The target is a bacterial RNase H type-1 domain-containing protein, with the sequence: MAKHQLVIFCDGGARGNPGSAAAAFVVKDGAGNIQGKRGKLFDKLRARPFDYAPLGKLGAGRARPFDYAQGKFLGVTTNNVAEYQAVVEALAWIKGNLTQGTDLANLEIRFYLDSSLVVNQLRGKFKVKDRKLRDLLAEVRGRERELGAVRISYDYVPREENSEADRTVNETLDRVMGRM

The starting design is a 67-residue minibinder: NETLETIDEALRYLAANGTLSAAERRKVRRLRRQYERYRRKYDRDGSLSASEWAAVEAIMFQLGYLV

The site combines helical target residues, including S116, L117 and N120, with loop residues S115 and F126 through D130, and the strand residue Y156. The binder's first helix lies along S115–L117, its third helix and tail meet the F126 loop, and its second helix contributes E24, salt-bridged to target K129. All structures and effects on binding here are model predictions, untested by experiment. Each round makes replacements in the incumbent, the best binder so far, and is judged against it.

## Round 1

E5M/V67Y changes a glutamate that grazes target S116 and Y156, and the terminal valine, which rests on target L117 and shares a backbone hydrogen bond with K129. Predicted affinity is lower. No reliable placement emerges; tyrosine may be too bulky for the tail, though either replacement could be responsible.

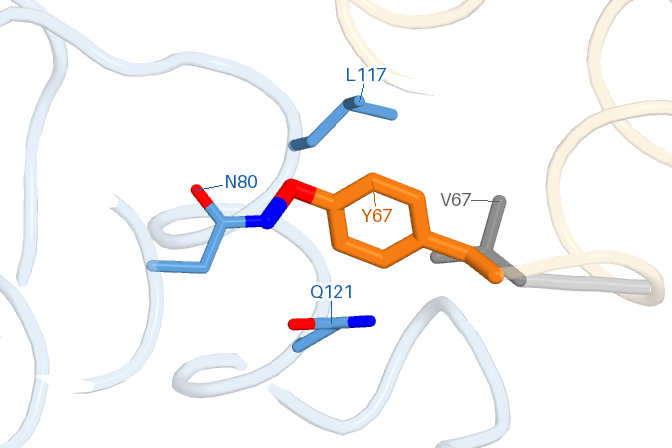
V67Y near target N80, L117 and Q121, with the old side chain gray, the new one orange and target residues blue. The close-ups each come from a single predicted structure, whose polar contacts are dashed; the description keeps to bonds found in a majority of the models.

## Round 2

In A10Q/M60A, the alanine only brushes target L117, while the methionine lies against F126. The variant is predicted to bind worse, and its position is uncertain. Adding a polar group beside leucine and stripping cover from phenylalanine could both weaken hydrophobic packing.

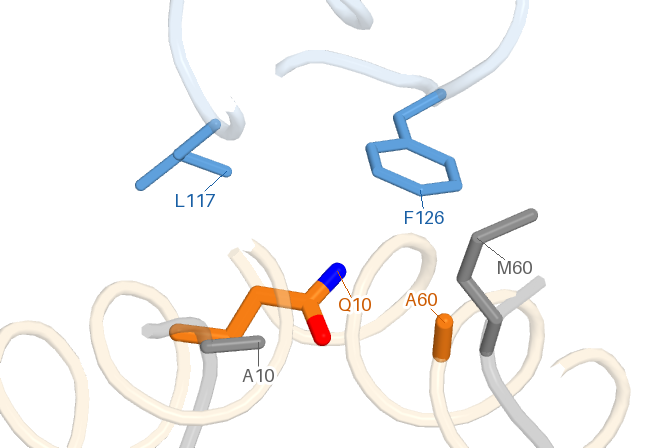
M60A and A10Q with target L117 and F126.

## Round 3

E9L/Y13F alters two residues that contact target L117. E9 also hydrogen-bonds to S115, S116 and the backbone of S116 and L117. This is expected to be a weaker binder. The model cannot place it dependably, perhaps because leucine cannot make those bonds, although the lost tyrosine hydroxyl may also matter.

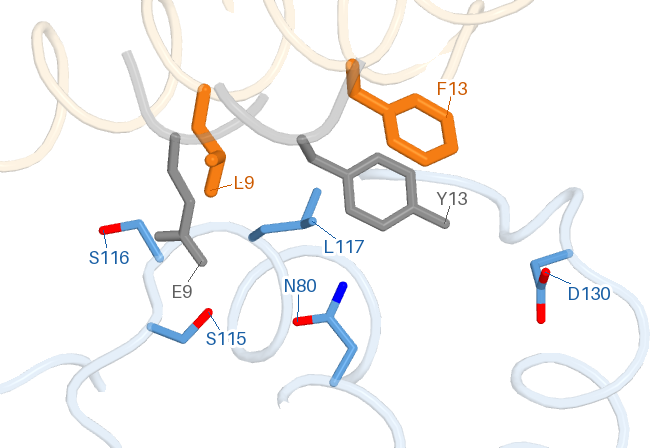
E9L and Y13F with target N80, S115, S116, L117 and D130.

## Round 4

E9V/F61Y replaces the same hydrogen-bonding glutamate and a phenylalanine that leans on target K125 and F126. The pair is expected to reduce affinity. The binding mode is unresolved, but a short, nonpolar valine would plausibly leave the target serines without their partner.

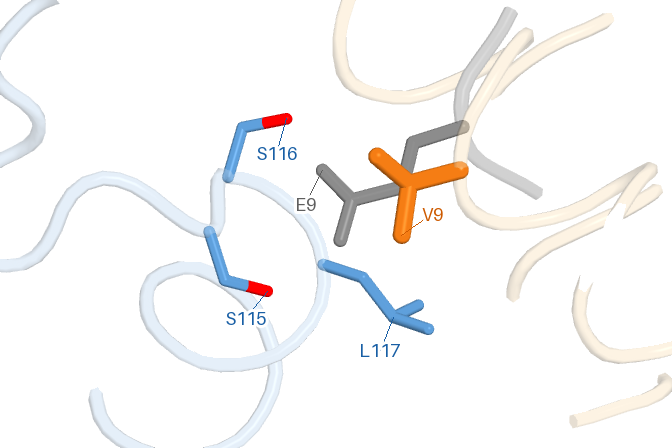
E9V beside target S115, S116 and L117.

## Round 5

E5D/T6A shortens the peripheral E5 and removes a threonine that hydrogen-bonds to target S116 and N120 and touches F126. Predicted affinity falls, with no trustworthy arrangement of the complex. Alanine lacks both the hydroxyl and the branch of threonine, so it may give up polar and nonpolar contact together.

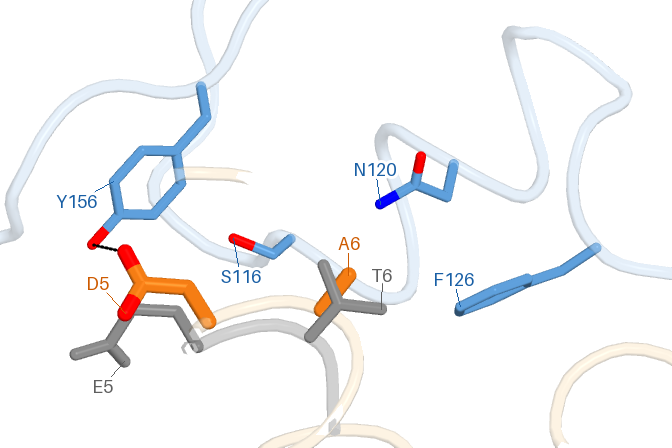
T6A and E5D with target S116, N120, F126 and Y156.

## Round 6

E5D/Y65R again shortens E5, at the edge of target S116 and Y156, and replaces a tyrosine lying against target K127. The result is expected to be a much stronger binder, and becomes the incumbent.

D5 hydrogen-bonds to target Y156, binder G64 gains a backbone hydrogen bond with K127, and V67 reaches F126, while the backbone bond from T6 to S116 disappears. R65 itself sits near the like-charged K127, which should be unfavorable. The gain may instead come from closer seating of the binder's end on the target loop, but neither replacement is isolated.

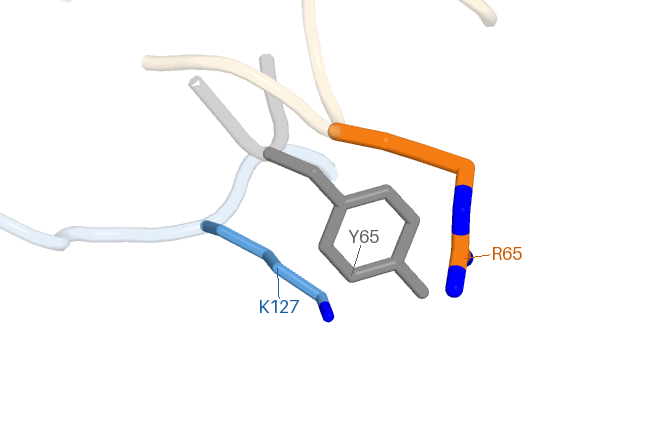
Y65R next to target K127.

## Round 7

D5Y/L66D replaces the aspartate bonded to target Y156 and a leucine in glancing contact with K129. Predicted affinity is far lower, and no convincing complex forms in the model. Tyrosine might crowd the first helix's contact, or aspartate might destabilize the end of the third helix.

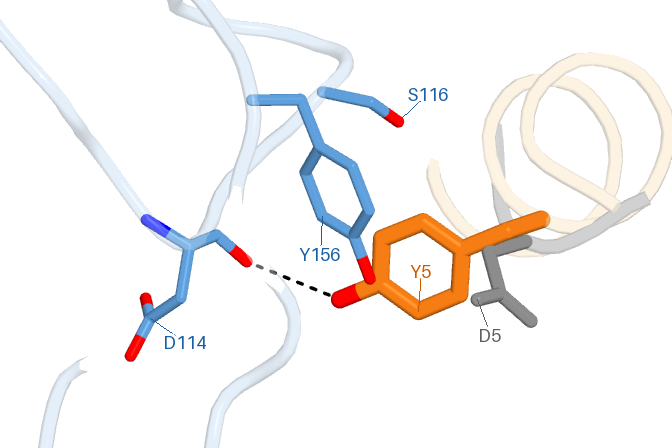
D5Y among target D114, S116 and Y156.

## Round 8

Y13R/L66F exchanges the tyrosine covering target L117 and the leucine that skims K129. This design is predicted to bind much worse. Its placement is unreliable, so the cause is open, though a flexible, charged arginine is probably a poor substitute for a ring against leucine.

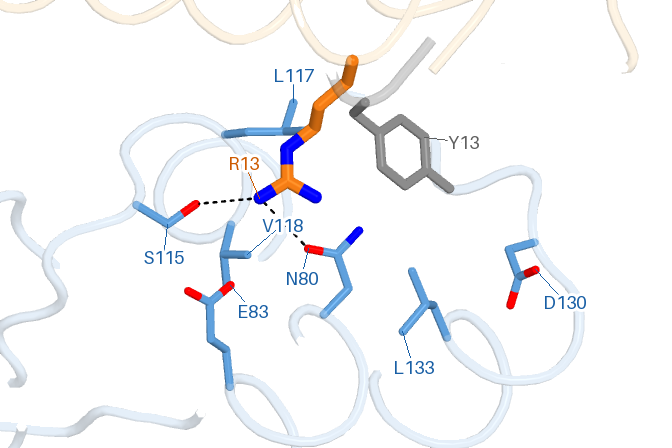
Y13R with target N80, E83, S115, L117, V118, D130 and L133.

## Round 9

In T6V/R65L, the threonine hydrogen-bonds to target S116 and contacts F126, and the arginine lies near K127. A large drop in affinity is predicted, without a settled binding mode. Valine keeps threonine's shape but, like alanine, lacks its hydroxyl, which may be the loss. Removing the like charge at position 65 does not rescue the pair.

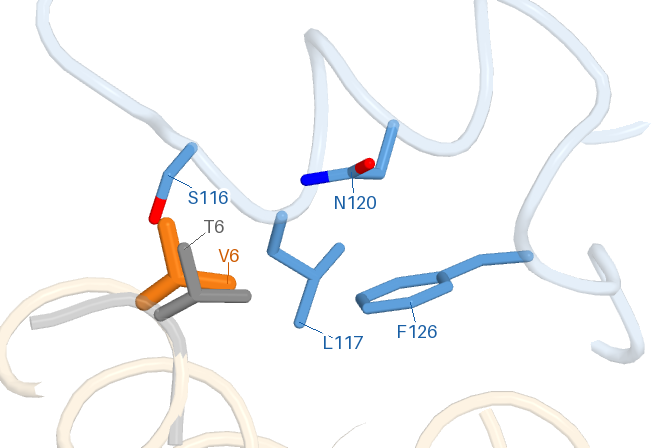
T6V, laid onto the earlier design's pose, with target S116, L117, N120 and F126.

## Round 10

E9Q/Y13T changes the glutamate bonded to target S115 and S116 and the tyrosine on L117. The combination is expected to reduce affinity sharply. The model finds no dependable fit. Glutamine can still hydrogen-bond, so the cost may lie in the lost charge or in threonine's shorter reach toward L117.

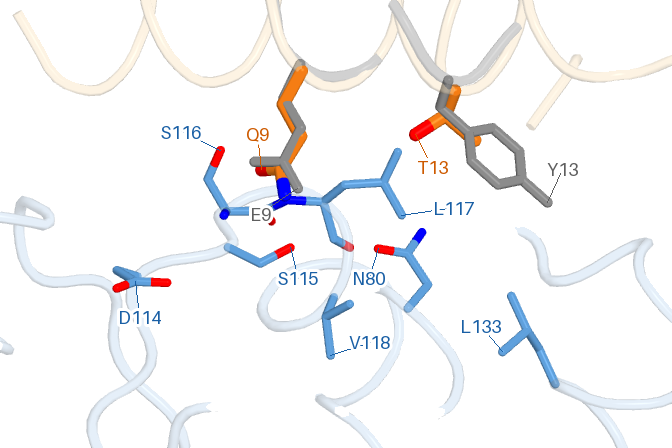
E9Q and Y13T, overlaid on the earlier design's pose, with target N80, D114, S115, S116, L117, V118 and L133.

## Round 11

A10V/S21D enlarges the alanine at the fringe of target L117 and changes a loop serine with no persistent target contact. Predicted affinity is higher, and this design takes over as incumbent.

V10 packs against both L117 and F126, and binder R65 now rests on K127, although E2 loses its salt bridge to target R123. D21 stays out of contact. Valine filling a hydrophobic gap is the likelier explanation, but an indirect effect of D21 cannot be excluded.

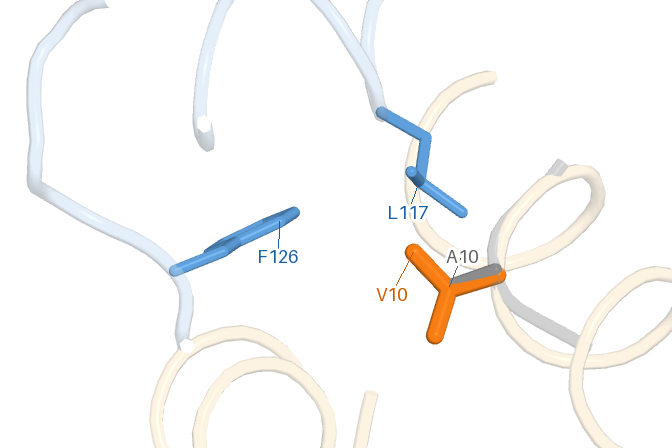
A10V with target L117 and F126.

## Round 12

E2L/E9R replaces one glutamate resting on target Y156 and another bonded to S115 and S116. Predicted affinity is essentially unchanged, so the incumbent stays.

L2 preserves the Y156 contact. R9 still packs against S115 and L117 but hydrogen-bonds to the backbone of target D114 instead, and binder F61 picks up contact with F126. A long, charged side chain of either sign can apparently find polar partners here, although L2 could be masking a cost.

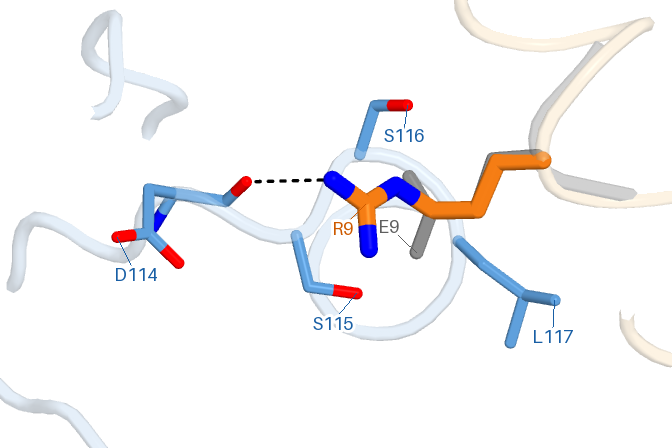
E9R with target D114, S115, S116 and L117.

## Round 13

E9W/R65Q removes the glutamate engaging the target serines and the arginine resting on K127. The variant is expected to be a far weaker binder and cannot be positioned with confidence. A rigid indole may fit poorly where flexible, charged chains are accommodated, and glutamine may not reproduce arginine's packing.

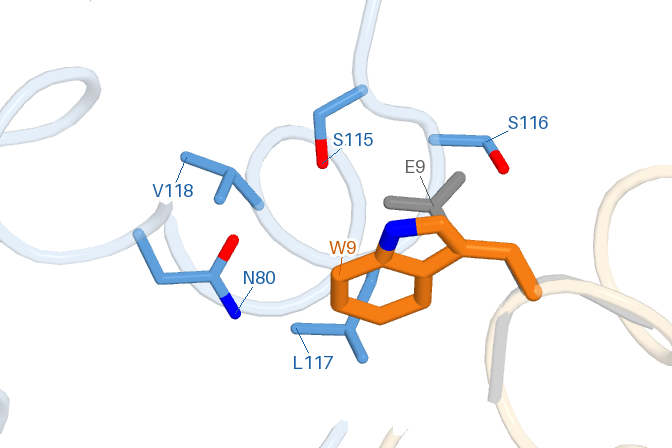
E9W, laid onto the earlier design's pose, with target N80, S115, S116, L117 and V118.

## Round 14

K41R/F61N changes two residues without lasting target contacts in the incumbent. The design is predicted to bind about equally well and is not carried forward.

R41 remains out of contact, and N61 only grazes target K125. Binder E57 gains a salt bridge to K125, V67 touches L117, and the charge of R65 no longer sits close to K127. These shifts bring no net benefit, suggesting that both replaced positions are peripheral.

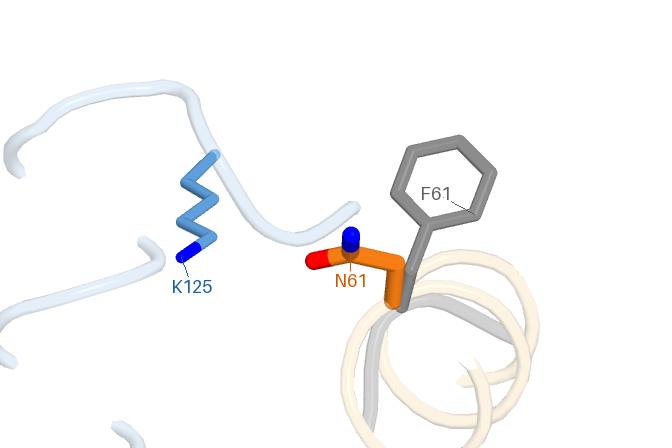
F61N near target K125.

## Round 15

V10A/R65Y restores the starting residues in place of the valine on target L117 and F126 and the arginine on K127. Predicted affinity is much lower.

A10 now scarcely reaches L117, and Y65 only brushes K125 and K129. The G64–K127 backbone bond and the packing of V67 on F126 vanish, as does the packing of T6 on S116. Binder E2, D5 and T6 regain polar bonds to R123, Y156 and S116, respectively, without compensating. Since D5 and D21 remain, the earlier gains probably depend on V10, R65 or both.

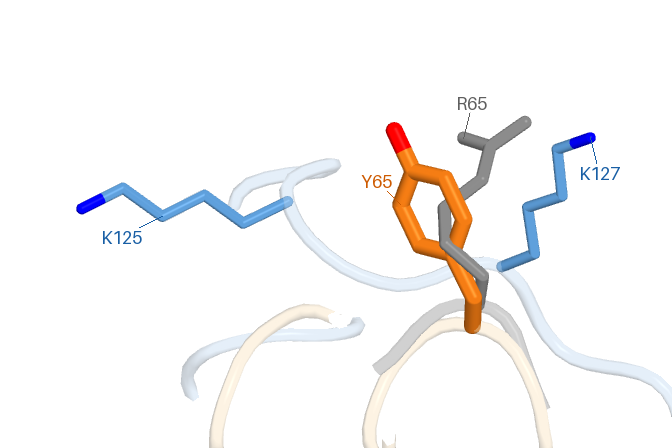
R65Y with target K125 and K127.

## Round 16

E9I/L66N replaces the glutamate at target S115–L117 and the leucine bordering K129. The model predicts far worse binding and offers no credible orientation. Isoleucine, like leucine and valine, has no side-chain hydrogen-bonding group, while asparagine may weaken the third helix's end.

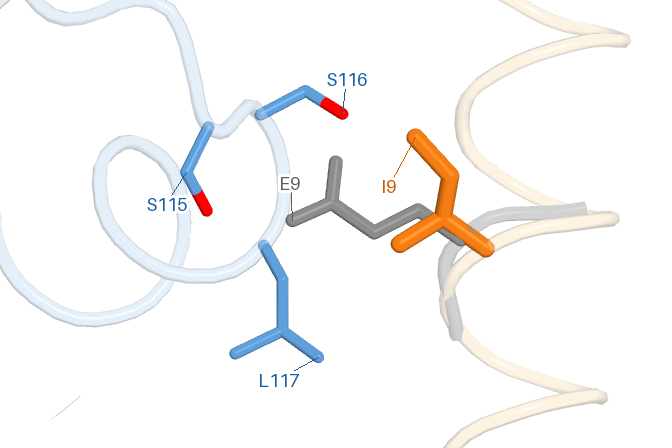
E9I, overlaid on the earlier design's pose, with target S115, S116 and L117.

## Round 17

E2T/Y13L changes the glutamate against target Y156 and the tyrosine against L117. These replacements are expected to reduce affinity greatly, and the complex is poorly defined. Threonine may be too short for Y156, or leucine may lack the reach and hydroxyl of tyrosine.

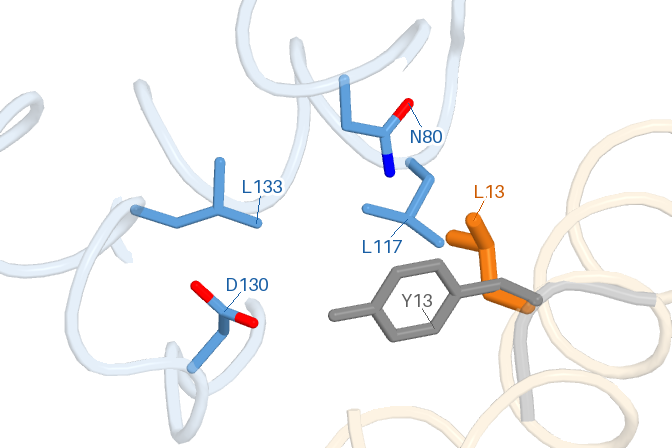
Y13L, laid onto the earlier design's pose, with target N80, L117, D130 and L133.

## What the target asks of a binder

The best design overall comes from round 11 and carries E5D/A10V/S21D/Y65R: NETLDTIDEVLRYLAANGTLDAAERRKVRRLRRQYERYRRKYDRDGSLSASEWAAVEAIMFQLGRLV

Its interface is confidently modelled, and it is predicted to bind far better than the starting design.

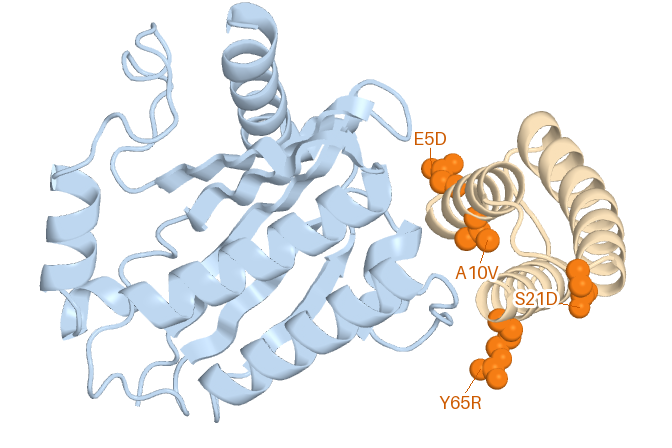
The final complex, with the target pale blue, the binder pale orange and side chains that differ from the start as orange spheres.

The predictions favor hydrophobic cover for target L117 and F126, supplied by binder V10, Y13, M60 and V67. Beside this patch, they favor a hydroxyl at binder position 6 for target S116 and a long, charged residue at position 9: glutamate for the serines, with arginine apparently tolerated. Along the target loop, the favored arrangement has backbone bonds from G64 to K127 and from V67 to K129, a salt bridge from E24 to K129, and arginine at position 65 despite the neighboring lysine. Position 2 covers target Y156 with glutamate or leucine, while positions 41 and 61 appear permissive.

The predictions argue against uncharged residues at position 9, losing the hydroxyl at 6, and replacing Y13 or L66, even though the latter makes little target contact. Because replacements always came in pairs, these preferences are inferences from recurring patterns rather than isolated effects.